Side-chain replacements in a nanobody against a TnsA endonuclease N-terminal domain-containing protein

A site made largely of β-strands, with aliphatic and aromatic side chains lying among charged ones, poses a mixed chemical problem. Covering nonpolar surface releases water favorably, but any polar group buried along the way needs a new partner. Here that site belongs to a TnsA endonuclease N-terminal domain-containing protein from Paenibacillus, and the binder is a nanobody. All structures and effects on binding are computed estimates, and none has been tested by experiment.

Target sequence, possibly one domain of the protein: MRHYQLPYTPIVMPRSKKYGNNYWNSKGPKVDRDVILYSDLEYDHWVRIETTPDVIEYCEQPLEITYVLNDKQHRTIFDMCELHRNGSRIFVEVKYEKT

Starting nanobody: QVQLVESGGGSVQAGGSLRLSCAASGNTYRIYNLGWFRQAPGKEREGVAALSIFFRSTYYADSVKGRFTVSLDNAKNTVYLQMNSLKPEDTALYYCAAIKSVIIGDPLYPGFYDYWGQGTQVTVSA

Numbering is sequential along each chain and follows no antibody scheme. Every replacement is in the binder, and each step is compared with the parent sequence, the best design so far.

Step 1, Y115->G in CDR3, underperforms in silico. The tyrosine rests against target K98 and hydrogen-bonds to its backbone. Glycine has no side chain to do either, and the variant cannot be placed reliably on the target, so Y115 stays.

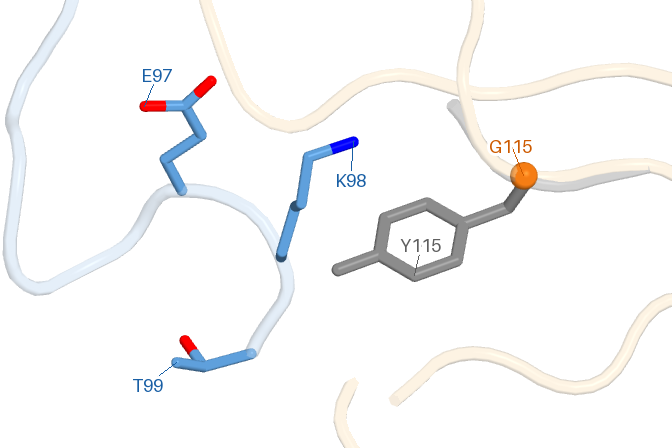
Y115->G laid onto the earlier pose, with the old side chain gray, the new residue orange and target E97, K98 and T99 blue. The close-ups each come from a single predicted structure, whose polar contacts are dashed; only those that persist from model to model count as bonds in the text.

Step 2, Y109->N in CDR3, is predicted to bind about as well as the parent sequence and is not kept. Tyrosine only grazes target D54 and N86, and asparagine makes no lasting contact. There seems to be little to lose here, although the modeled pose changes.

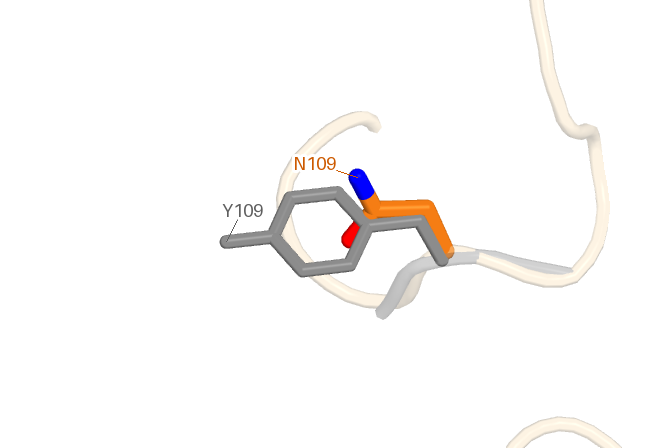
Y109->N, with the old binder laid onto the new pose and no target residue close enough to draw.

Step 3, Y32->K in CDR1, is expected to give a weaker binder and is dropped. Tyrosine hydrogen-bonds to target E93. Lysine could in principle pair with that carboxylate, yet no dependable complex emerges, suggesting that a flexible cation cannot substitute for the ring.

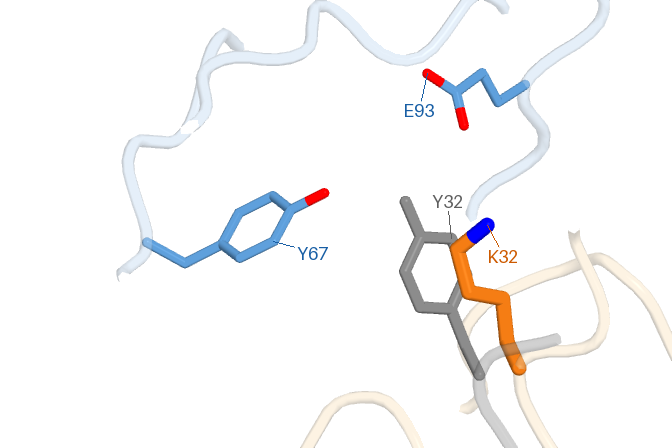
Y32->K beside target Y67 and E93.

Step 4, Y29->S in CDR1, underperforms in silico, so Y29 remains. Its ring lies against target Y96. Serine is probably too short to cover that surface, and the binding mode becomes uncertain.

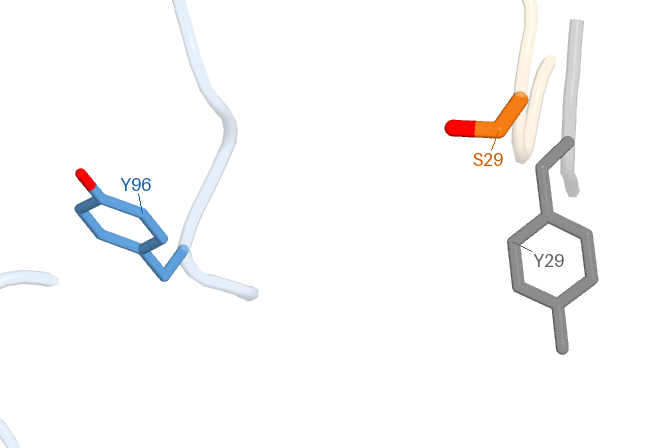
Y29->S beside target Y96.

With I104->K in CDR3, step 5 is expected to be a weaker binder and is set aside. Isoleucine makes a main-chain hydrogen bond with target R89, as paired strands do, and packs against target R89 and F91. The lysine variant has no convincing pose, plausibly because it trades branched hydrocarbon for a positive charge beside an arginine.

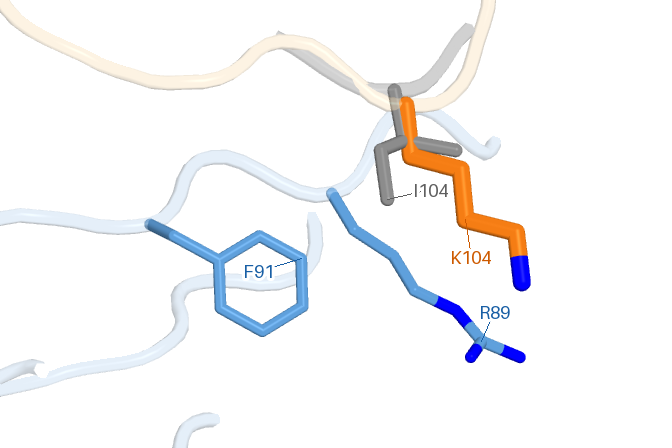
I104->K beside target R89 and F91.

Step 6, D106->W in CDR3, comes out about level in silico and is not retained. A backbone hydrogen bond to target S88 disappears, and tryptophan finds no stable partner. The pose also differs, and the contacts do not explain why the loss is tolerated.

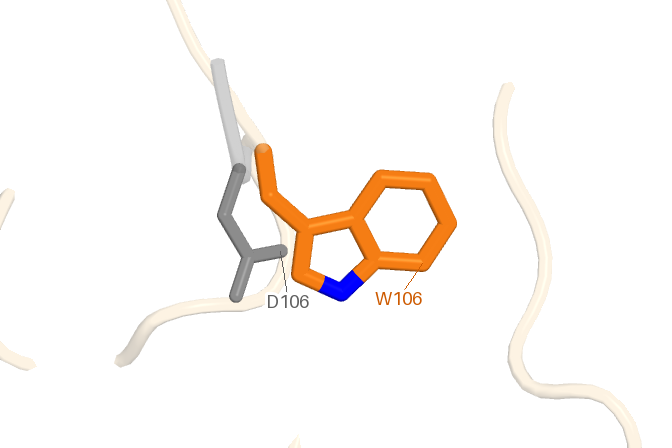
D106->W, with the old binder laid onto the new pose and no target residue near enough to show.

Step 7, V102->W in CDR3, outperforms the parent sequence in silico by a wide margin. Valine touches target F78 and shares a main-chain hydrogen bond with target F91. Tryptophan keeps both interactions and also packs against F91, so the broad indole probably fills an aromatic patch that valine only partly covers. Elsewhere, binder Y32 gains contact with target F78, and binder D114 no longer sits close to the like charge of target E97. This variant becomes the parent sequence.

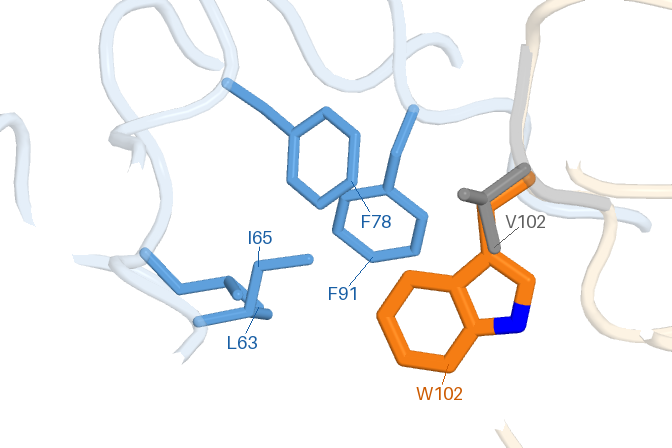
V102->W among target L63, I65, F78 and F91.

Step 8 combines Y29->S/Y32->F/I53->R and is expected to be a weaker binder. Y29, now resting on target L69 and Y96, gives way to a serine that merely brushes target Y67 and L69. F32 loses the hydrogen bond and packing with target E93, keeps target F78 and adds I65 and Y67. In CDR2, R53 just reaches target L69, where isoleucine had no regular contact, and F54 gains packing there. Binder K100, I103 and D114 lose their contacts with target Y96, I90 and K98, respectively. No single replacement can be blamed, and the set is discarded.

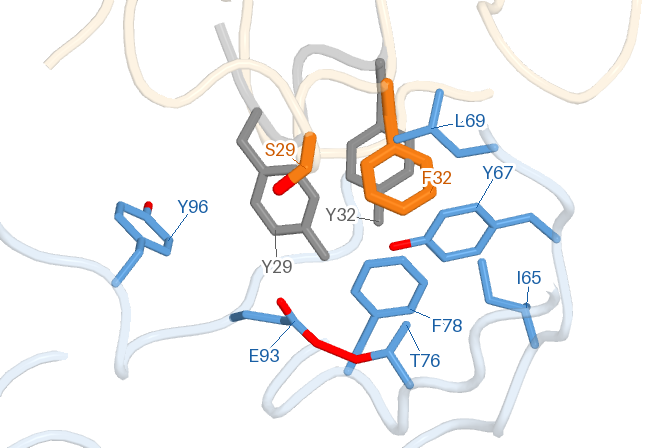
Y32->F and Y29->S with target I65, Y67, L69, T76, F78, E93 and Y96.

Step 9, Y29->S/Y32->F/S101->R, underperforms severely in silico and is dropped. In the parent sequence, Y29 covers target L69 and Y96, Y32 engages target F78 and E93, and S101 in CDR3 skims target I90, F91 and V92. The variant has no trustworthy pose, so its contacts cannot explain the size of the loss.

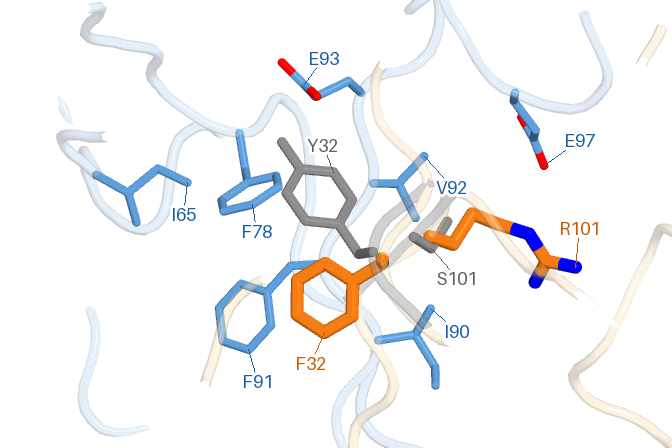
S101->R and Y32->F laid onto the earlier pose, with target I65, F78, I90, F91, V92, E93 and E97.

Step 10, Y29->S/I53->R/S101->R, roughly matches the parent sequence in silico and is not adopted. S29 makes no lasting contact and R53 only grazes target L69. R101 packs against target I90 and V92 but approaches the like charge of target R48. Binder F54 gains target L69, while binder R30 loses its hydrogen bond to target Y67, and both R30 and K100 leave target Y96. Gains and losses may cancel.

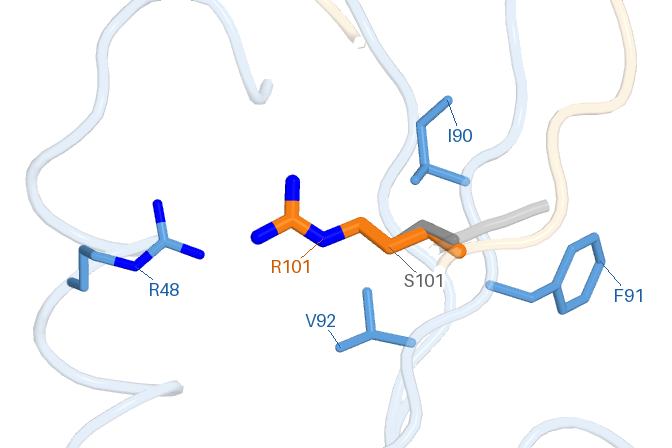
S101->R beside target R48, I90, F91 and V92.

Step 11, I53->R/I99->T/S101->R, is expected to be a stronger binder and becomes the parent sequence. R53 settles against target L69 and R101 against target I90, so the long arginine chains may supply packing that the shorter residues could not. Position 99 in CDR3 has no persistent target contact before or after. Binder Y32, F54 and F55 gain target Y67, L69 and I65, respectively. In exchange, Y29 leaves target Y96, D114 leaves target K98, and R30 loses its hydrogen bond to target Y67. This step cannot divide the credit among the replacements.

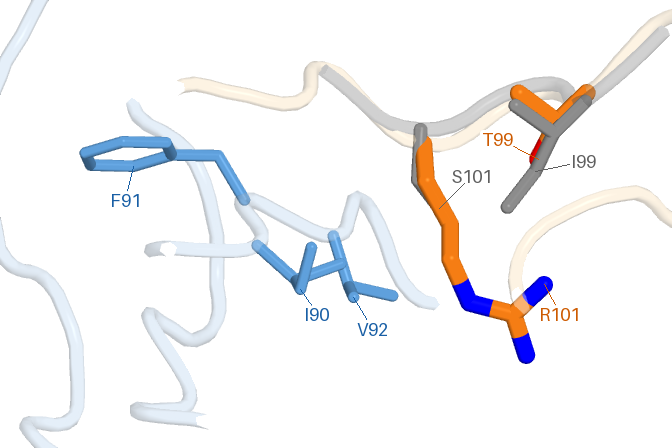
S101->R and I99->T with target I90, F91 and V92.

Step 12 makes Y32->F alone, which outperforms in silico and is carried forward. Removing the hydroxyl ends the interaction with target E93, but the ring stays on target Y67 and F78 and adds I65. Binder R30 regains its hydrogen bond to target Y67, while binder N74 loses target L69. This largely nonpolar spot appears to value the ring above the hydroxyl. The same replacement is part of the losing sets in steps 8 and 9, so its benefit is either masked there or dependent on the surrounding sequence.

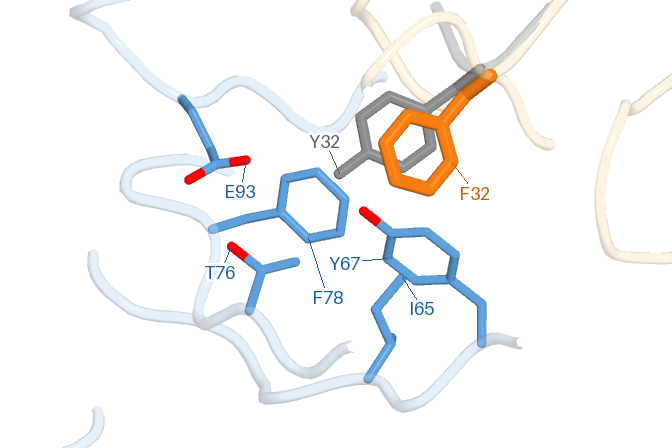
Y32->F among target I65, Y67, T76, F78 and E93.

Step 13, Y109->M, leaves predicted binding about unchanged, and Y109 stays. Tyrosine lightly touches target D54, H84 and N86, and methionine brushes only N86. Together with step 2, this suggests a peripheral position.

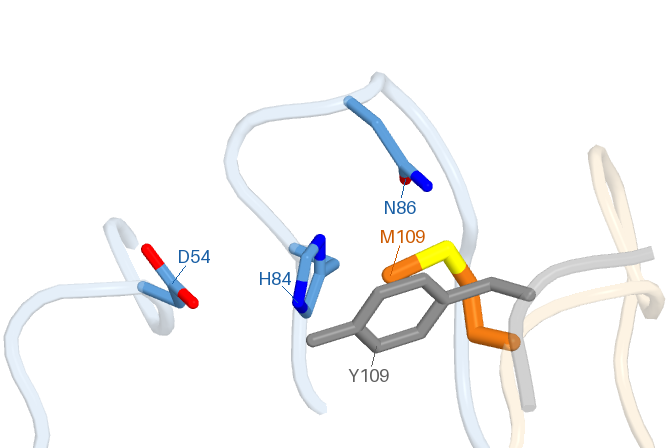
Y109->M near target D54, H84 and N86.

Step 14, R30->N/W102->I/F112->S, is expected to be a much weaker binder and is rejected. R30 forms a salt bridge with target E93, hydrogen-bonds to target Y67 and lies against target Y96. W102 covers target I65, F78 and F91, and F112 covers target H84, S88 and I90. With all three shortened, no reliable complex is found. Lost packing and charge pairing are likely causes, but their shares are unknown.

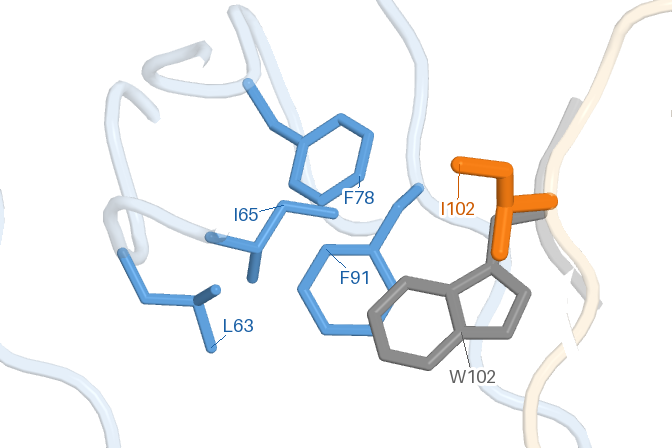
W102->I among target L63, I65, F78 and F91.

In step 15, D106->G underperforms in silico, so aspartate stays. The backbone hydrogen bond to target S88 fades to a glancing contact, and binder Y29 loses its packing and hydrogen bond with target H74. Since tryptophan also loses the S88 bond without penalty in an earlier parent sequence, the cost here may come from glycine loosening the loop.

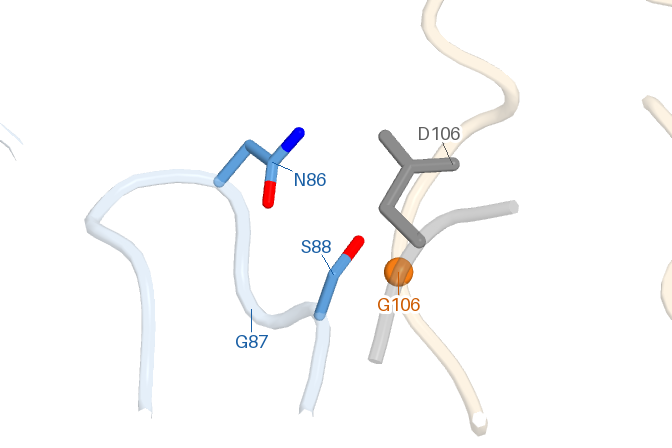
D106->G, with the old binder laid onto the new pose, near target N86, G87 and S88.

Step 16, the reversion R101->S, is expected to give a weaker binder and is not kept. In the current parent sequence, arginine lies along target I90 and forms a salt bridge with target E97, whereas serine only skims target I90, F91 and V92. Binder D114 no longer crowds target E97, but that apparently does not compensate. This isolates a contribution from R101, one of the replacements in step 11.

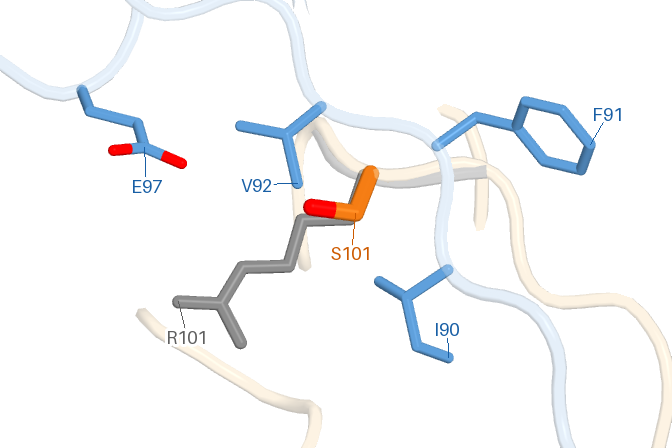
R101->S beside target I90, F91, V92 and E97.

Step 17, D114->W in CDR3, performs about the same in silico, and the parent sequence stands. Tryptophan removes a negative charge near target E97 and packs against target E97 and K98. These contacts look favorable and do not explain the absence of a gain.

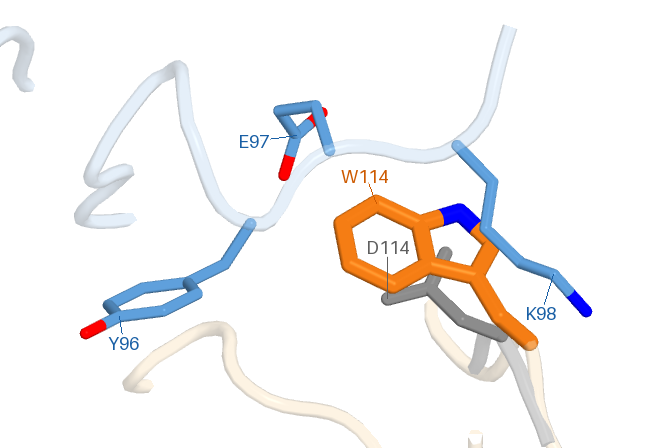
D114->W beside target Y96, E97 and K98.

The best design overall comes from step 12 and carries Y32->F/I53->R/I99->T/S101->R/V102->W. It is expected to be a much stronger binder than the starting nanobody, and its interface is modeled with confidence.

Final nanobody: QVQLVESGGGSVQAGGSLRLSCAASGNTYRIFNLGWFRQAPGKEREGVAALSRFFRSTYYADSVKGRFTVSLDNAKNTVYLQMNSLKPEDTALYYCAATKRWIIGDPLYPGFYDYWGQGTQVTVSA

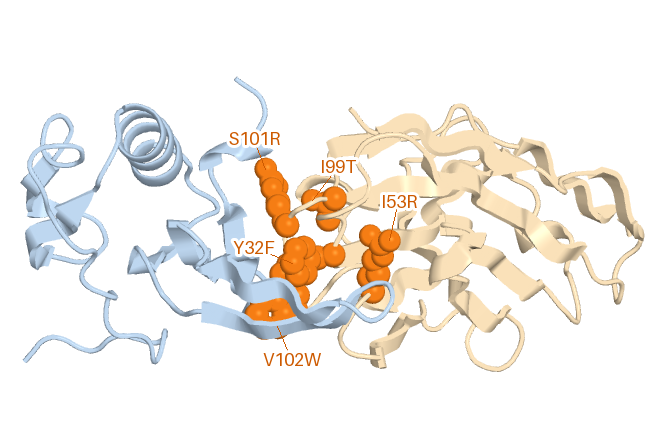
The whole final complex, with the target pale blue, the binder pale orange and the side chains that differ from the start as orange spheres.

The predictions favor a binder whose CDR3 pairs its backbone with target R89 and F91, through positions 104 and 102, and whose aromatic side chains cover the adjoining nonpolar surface. The clearest preferences are a large ring at 102, tryptophan over target I65, F78 and F91, and phenylalanine at 32, over target I65, Y67 and F78. Position 101 favors arginine, which can reach both target I90 and E97. In the model, binder Y29, F54 and F55 extend the aromatic cover, I103 and F112 rest on target I90, and R30 pairs with target E93, although most of these are not varied singly.

The predictions disfavor lysine at binder positions 32 and 104, glycine at 106 and 115, and shrinking 30, 102 and 112 together. Serine at 29 is harmful alone and at best neutral in combination. The replacements tried at 109 and 114 make little predicted difference, so the models favor fuller coverage of the target's central nonpolar patch over added bulk at its rim.